The target is a rhodanese-like domain protein from Roseovarius.

Target sequence: MRISKTIGTLLIPILMAGPATAEPLFDPVTGLRIAAYRAPVPEKVPGGETVGTSEVVALAKKGALLVDVRAAPGHRIDDDGRWIVAERHETLADAVWLPETGHGRLSPAMAAYLRRSLARCTGGNTDHPIVIFCRNDCWMSWNAVQHAAGMGYTRIYWYPGGVDEWQDMAHPTTEARPLAVSASTCS

Starting binder sequence: SLAALEEKLKRTEKRTEENRKFLTEAVQKRLEELQAQIDAAKAAGKGAPALLKQLQQKYAKTVTDYPKNMREYNAVLAEVQEEVREARAQ

Co-folded model of the target and the binder:
């Protein structure tokens, strides 16, 4: 009687500790990345064309929309729709920063923010060239390309080198300013 | 109207206070996390000198960004305060 309770207690913790199931890296329905966003990225992205720094320079000169989707950890959105962020960062000159829009699972609010922001910044022209980036090894830009493709944009360029490569090649940067959720224009 | 501006001032005061409190708490939490990572990198010794430098730079940047962010929040409030002051003087 007393011996069985002691044995059962020791076995229960071991038997209850099944194999550690890693959180899935990808949404099984959408194929979007949902974990380990700073792991090495692939060479290709569905719905977009992979580009390097020289191609981004050329696209920017031709008026491509430059979209930084770098996350804003520890953010708040205030009652006026402004982003409150703890950390500032540099980004490509003339880029618009759309925080939190590169998650594999977007809330309805962030999906609407991305949709409205792209429409404002392209004038509703789904053929407008768009370069999407964040940092090097940043799956959020890979996801954001697919979000934009799902919204009907047809000329989407993925820049996996991101701000890190841009700075390493001594190209000009500016302080990133998040586009307000409430913004009526691209600035 | 002056009444509309005074209501805008009340909303802006509340929002500015909420944003200042949030920023202070978020920055404190971030610095604690970075300090823990710095301490862990130092305890690992010679294994990660580039990582330690990167973490120390992030820590310093978080410290220097705090007053810049605070100044921007205060400037928004100051603009609304000035609008109300001018309207009251008429």
């Amino acid at each position: 009687m007393r011996i069985s309770k002691t044995i059962g207690t020791l076995l229960i913790p071991i038997l209850m500790a099944g194999p550690a199931t890693a959180e899935p890296l990808f949404d099984p329905v959408t194929g979007l990345r949902i974990a380990a966003y700073r792991a090495p990225v692939p060479e290709k992205v569905p719905g977009g064309e992979t580009v390097g720094t020289s191609e981004v320079v050329a696209l920017a000169k031709k008026g491509a929309l430059l979209v930084d989707v770098r996350a804003a950890p520890g953010h708040r959105i205030d009652d006026d729709g402004r982003w409150i962020v703890a950390e500032r960062h540099e980004t490509l000159a003339d880029a618009v920063w759309l925080p939190e829009t590169g998650h594999g699972r977007l809330s309805p609010a962030m999906a609407a923010y991305l949709r409205r922001s792209l429409a404002r910044c392209t004038g509703g022209n789904t053929d407008h060239p768009i370069v999407i980036f964040c940092r090097n090894d940043c799956w959020m830009s890979w996801n954001a390309v697919q979000h934009a493709a799902g919204m009907g944009y047809t000329r989407i360029y993925w820049y996996p080198g991101g701000v890190d490569e841009w700075q390493d090649m001594a190209h000009p940067t500016t302080e990133a300013r998040p586009l307000a959720v409430s913004a009526s224009t691209c600035s | 109207s002056l009444a509309a501006l005074e209501e805008k001032l009340k909303r802006t005061e509340k929002r500015t206070e909420e944003n200042r409190k949030f920023l202070t708490e978020a920055v404190q939490k971030r610095l604690e996390e970075l300090q823990a990572q710095i301490d862990a990198a130092k305890a690992a010794g010679k294994g990660a000198p580039a990582l330690l430098k990167q973490l120390q730079q992030k820590y310093a940047k978080t410290v220097t960004d705090y007053p810049k962010n605070m100044r921007e929040y205060n400037a928004v409030l100051a603009e609304v305060q000035e609008e109300v002051r001018e309207a009251r003087a008429q």

All structures and effects on binding described here are computed predictions, not measurements.

The first candidate carries Arg30Met, in the binder's first helix, and its predicted affinity is much higher. Arg30 forms a salt bridge with target Glu87, whereas methionine rests against target Ala86. Glu87 pairs instead with binder Lys58, so the likely benefit is a new nonpolar contact that still leaves the acid with a partner. This candidate becomes the parent, the design on which further mutations are made.

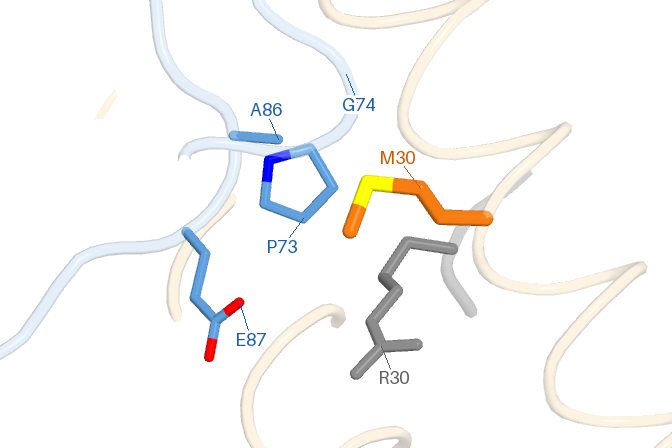
Arg30Met near target Ala86 and Glu87, with the old side chain gray, the new one orange and target residues blue. Throughout, dashed lines are the polar contacts of just the one model drawn; the description keeps to bonds found in a majority of the models.

Leu23Thr, Met30Arg and Ala44Leu come together, and computed binding goes down. The shorter Thr23 gives up leucine's contact with target Ala86 and only grazes Ile84. Arg30 also leaves Ala86 and reclaims target Glu87, which loses its bridge to binder Lys58. Binder position 44 makes no lasting contact either way. Uncovering Ala86 is a plausible cause, though the mutations are not tested separately. The parent is kept.

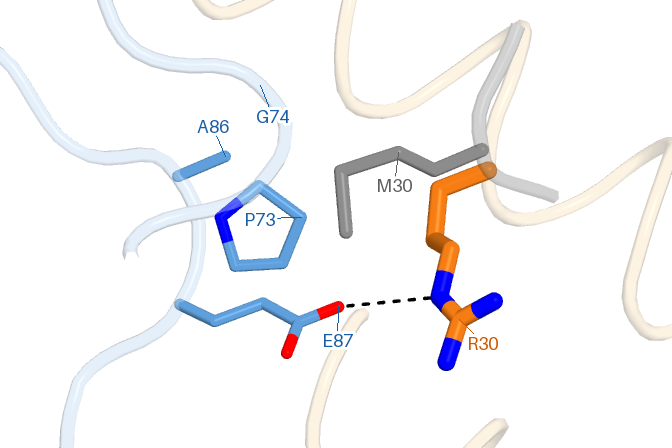
Met30Arg beside target Gly74, Ala86 and Glu87.

Pairing Ala26Ser with Asp65Trp is expected to help. Asp65, in the second helix, touches target Arg88 and hydrogen-bonds to its backbone. Tryptophan spreads across target Ala86, Glu87, Arg88, Glu175 and Arg177, with a hydrogen bond to Glu175, while Ser26, like alanine, only brushes the target. The binder shifts: its Asn69 gains a hydrogen bond to Arg177, and its Lys61 and Lys68 let go of Arg88. The broader coverage may outweigh those losses, and both mutations are carried forward.

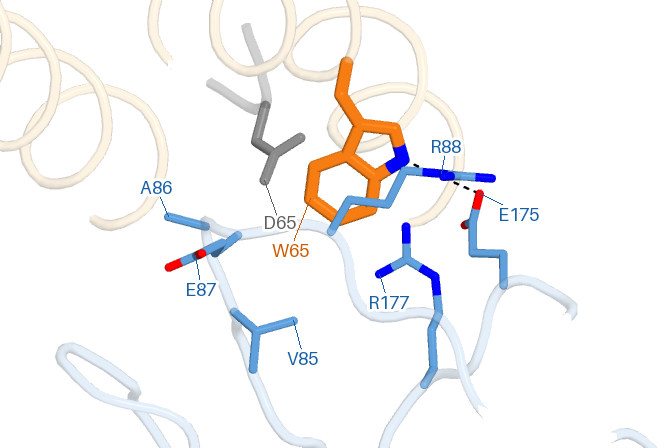
Asp65Trp among target Val85 to Arg88, Glu175 and Arg177.

With Met30Phe and Asn69Phe, predicted affinity is much lower. In the parent, Met30 lies against target Ala86, and Asn69 hydrogen-bonds to target Arg177 and the Val85 backbone. The candidate cannot be placed reliably on the target, so its contacts are unknown. A phenyl ring cannot replace asparagine's hydrogen bonds, and either ring might be too bulky. Neither mutation is kept.

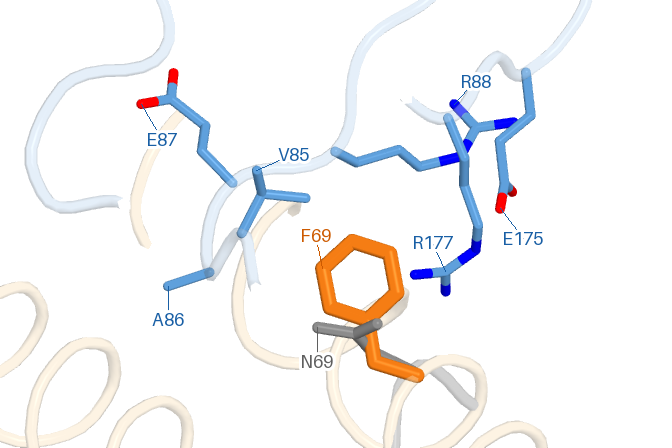
Asn69Phe laid onto the parent's pose, near target Val85, Arg88 and Arg177.

The candidate combining Arg15Ile, Lys29Glu and Trp65Ser is expected to be a far weaker binder. The parent's Arg15 lies against target Asp78 and Asp80 and forms a salt bridge with Asp79, an acidic loop poorly suited to isoleucine. Serine lacks the broad surface of Trp65, while binder Lys29 has no stable contact to lose. No dependable complex emerges to show which change matters most, and the parent stays.

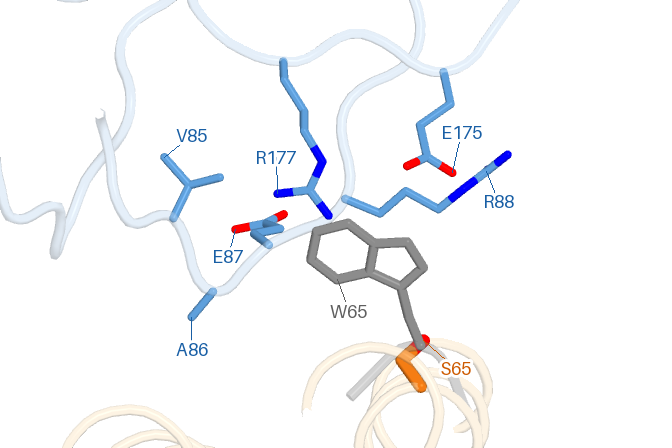
Trp65Ser overlaid on the parent's pose, with target Val85 to Arg88, Glu175 and Arg177.

Computed binding goes up with Tyr73Ile, in the second helix. Tyrosine touches target Arg82 and Ile84 and hydrogen-bonds to Arg177 and the backbone of Trp83 and Val85. Isoleucine keeps only the Ile84 contact, but binder Glu72 now forms a salt bridge with Arg177, despite nearing the like-charged target Glu175, and binder Trp65 reaches Val85. A compact side chain may let its neighbors fit better, repaying the lost hydrogen bonds. This is the new parent.

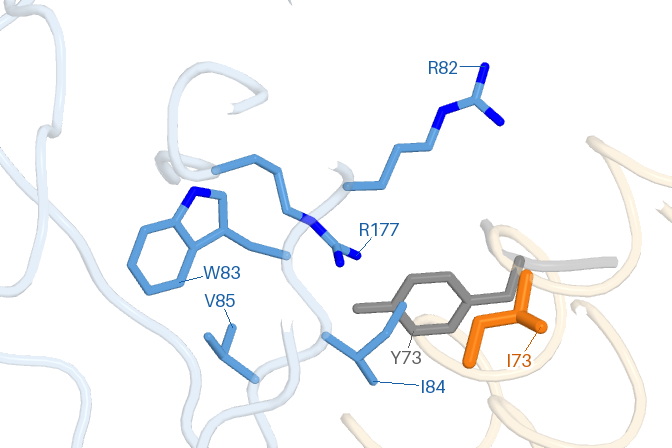
Tyr73Ile facing target Arg82 to Val85 and Arg177.

Together, Ser26Leu, Lys58Val and Glu72Phe are predicted to be very harmful. They remove the charges that pair binder Lys58 with target Glu87 and binder Glu72 with target Arg177, and they add bulk beside target Gly74. Losing the salt bridges is a reasonable explanation, but the modelled placement is too uncertain to confirm it. The set is dropped.

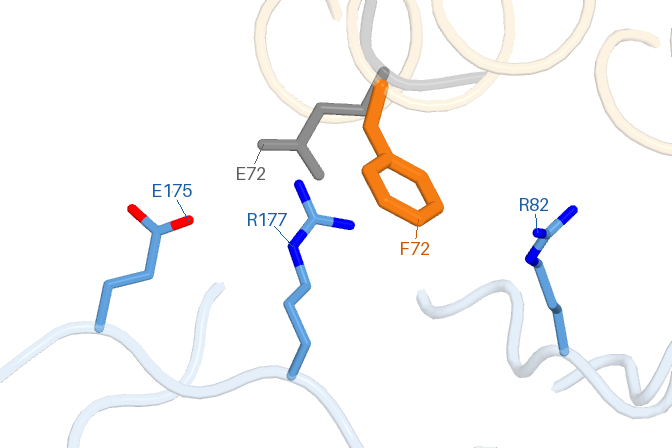
Glu72Phe laid onto the parent's pose, near target Arg82, Glu175 and Arg177.

Ser26Val alone sends computed binding sharply down. Serine lightly touches target Gly74 and Ala86, whereas valine finds no consistent partner. The binder moves, and its Trp65 loses contact with target Arg177. Valine may be incompatible with the way this particular parent sits on the target, and Ser26 stays.

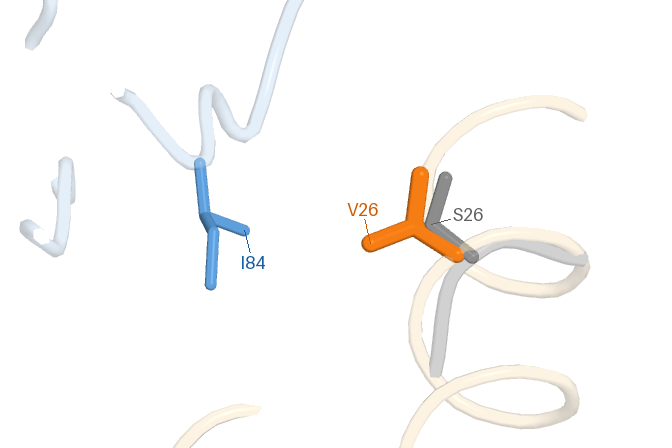
Ser26Val with target Ile84, the parent laid onto the candidate's pose.

Phe22Trp is expected to hurt greatly. Phe22, in the first helix, nestles against the target strand residues His75, Arg76 and Ile84. Tryptophan is also aromatic, but the candidate has no reliable bound arrangement, perhaps because the larger ring does not fit there. The parent retains phenylalanine.

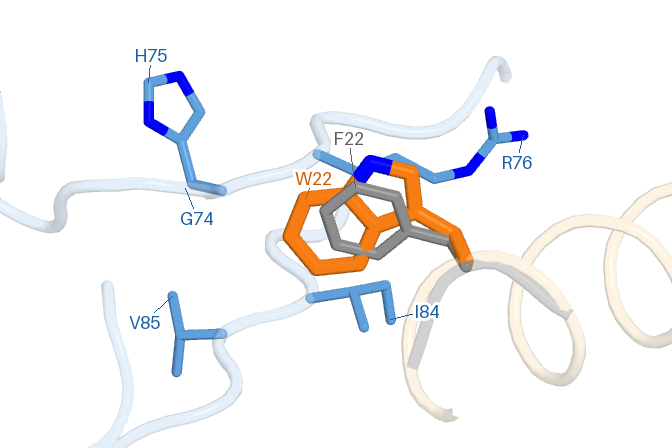
Phe22Trp overlaid on the parent's pose, beside target His75, Arg76 and Ile84.

The next candidate combines Ser26Val, Leu34Val and Trp65Asp, and predicted affinity is higher. Val26 now rests on target Gly74, as does binder Phe22. Asp65 trades tryptophan's wide coverage for a hydrogen bond to the backbone of target Arg88, and binder Lys61 and Lys68 return to that arginine. Binder position 34 stays out of the interface.

The valine that is predicted to hurt alongside Trp65 thus makes a contact alongside Asp65. This suggests that the two positions are coupled through the binder's placement, although a role for Val34 cannot be excluded. All three mutations enter the parent.

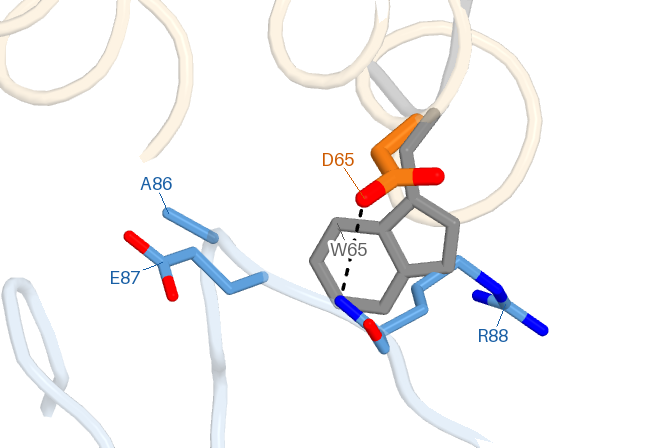
Trp65Asp near target Ala86, Glu87 and Arg88, the earlier parent laid onto the candidate's pose.

Leu51Asp gives much lower predicted affinity. Leu51, in the second helix, has no sustained contact with the target, and the candidate's placement is uncertain, so contacts do not explain the result. Aspartate is charged and a poor helix former, and it may disturb the binder's own fold. Leucine is kept.

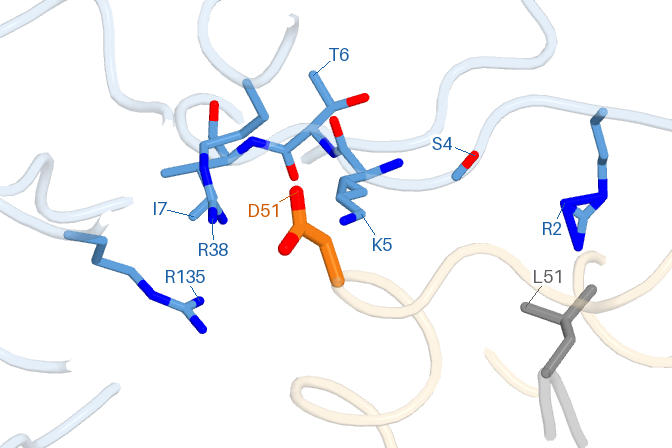
Leu51Asp laid onto the parent's pose, with target residues including Lys5, Arg38 and Arg135.

With Phe22Asn, computed binding falls steeply. The parent's ring covers target Gly74, His75, Arg76 and Ile84, and no trustworthy complex is found without it. A small polar amide probably offers too little surface for this patch, and the parent is unchanged.

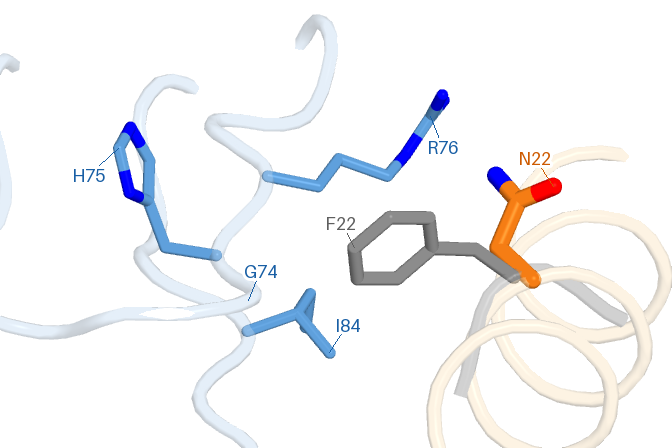
Phe22Asn overlaid on the parent's pose, near target Gly74 to Arg76 and Ile84.

Glu33Met, in the first helix, is predicted to be harmless but brings no gain. Neither side chain holds a contact with the target, which fits the neutral result even though the binder shifts. The parent keeps Glu33.

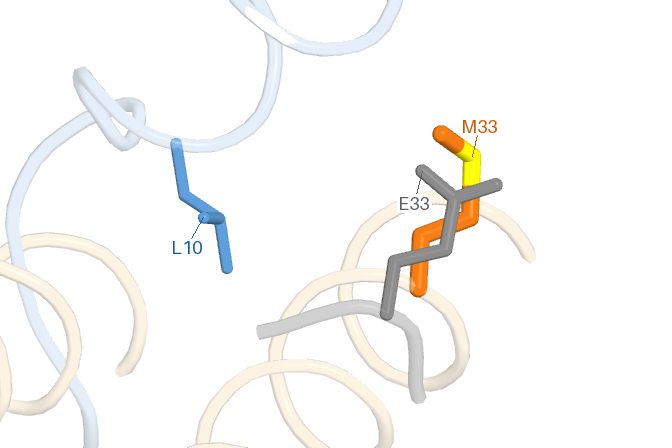
Glu33Met with target Leu10.

The Phe22Met candidate is expected to be a much weaker binder. Methionine still touches target Arg76 and Ile84, but exchanges Gly74 and His75 for Asp78. As the binder moves, its Glu18 loses a salt bridge and its Asn19 a hydrogen bond, both with Arg76, and its Ile73 leaves Ile84. A new salt bridge from binder Arg15 to target Asp80 apparently cannot compensate. With larger, polar and flexible replacements all faring badly, phenylalanine's size and flat shape seem to be what this site needs, and it stays.

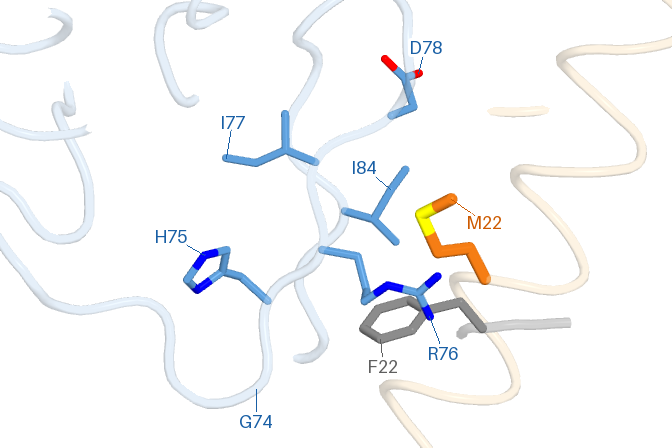
Phe22Met among target Gly74 to Asp78 and Ile84.

Glu33Asn leaves predicted affinity about the same. Like glutamate, asparagine has no regular partner on the target, so the negative charge here appears dispensable. The mutation is not adopted.

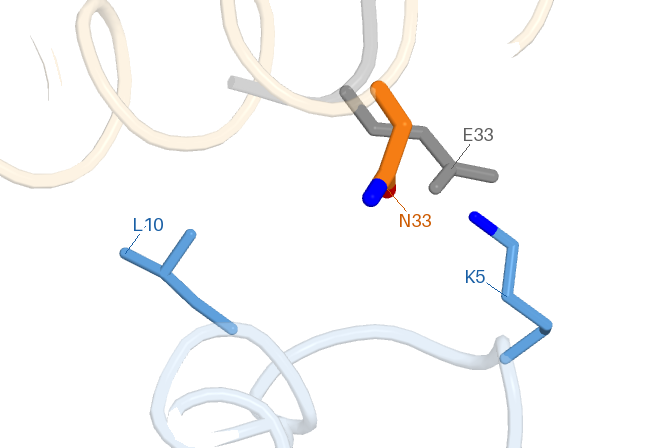
Glu33Asn with target Lys5 and Leu10.

Glu33Tyr is predicted to be strongly harmful. Tyrosine makes no lasting target contact either, yet the binder shifts, pulling its Val26 off target Gly74 and its Met30 off target Ala86 and Glu87. Since methionine and asparagine are tolerated, the bulky ring may be disturbing that packing indirectly. The parent stands.

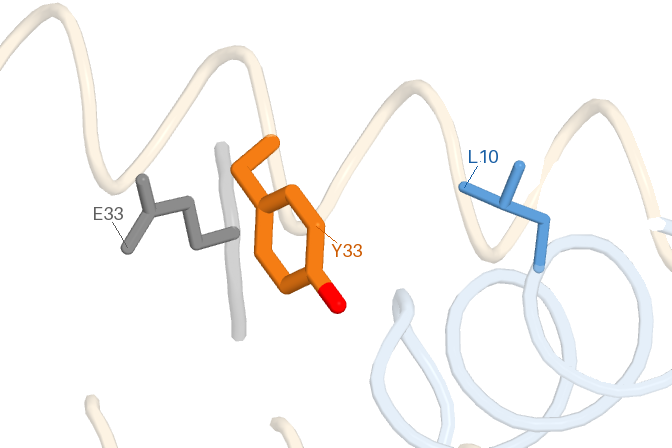
Glu33Tyr with target Leu10.

The best design overall differs from the start by Ala26Val, Arg30Met, Leu34Val and Tyr73Ile, with position 65 back at aspartate. Its predicted affinity is much higher than that of the start, and its interface is modelled with confidence.

Final binder sequence: SLAALEEKLKRTEKRTEENRKFLTEVVQKMLEEVQAQIDAAKAAGKGAPALLKQLQQKYAKTVTDYPKNMREINAVLAEVQEEVREARAQ

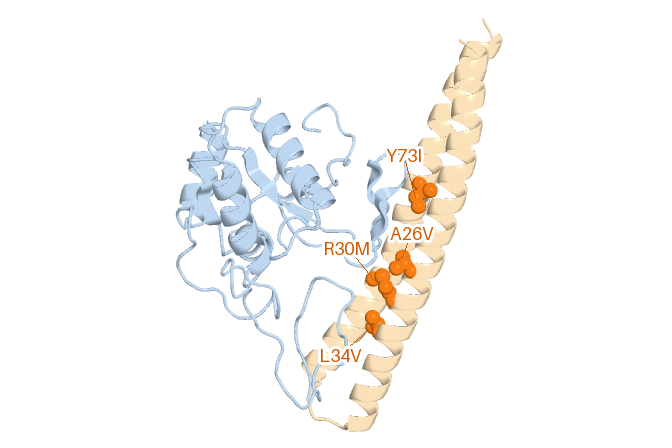
The final complex, with the target pale blue, the binder pale orange and side chains that differ from the start as orange spheres.

The predictions favor a binder whose first helix presents a nonpolar face: Phe22 against target Gly74 to Arg76 and Ile84, Leu23 and Met30 against target Ala86, and Val26 against Gly74 where the placement allows. Polar residues border that face, with binder Arg15 at the target's acidic Asp78 to Asp80 loop, and binder Glu18 and Asn19 at target Arg76.

On the second helix, they favor a compact hydrophobic Ile73 against target Ile84, a positive Lys58 for target Glu87 and a negative Glu72 for target Arg88 and Arg177. Binder Lys61, Asp65 and Asn69 supply hydrogen bonds to the target backbone from Val85 to Arg88.

They disfavor replacing the binder's Phe22, and placing arginine at 30, tyrosine at 33 or aspartate at 51. Combinations that remove its Arg15, Asn69, or Lys58 and Glu72 also fare poorly, although those losses are never isolated. Binder positions 26 and 65 are best judged together, since Val26 belongs to the top design with Asp65 but is expected to hurt with Trp65.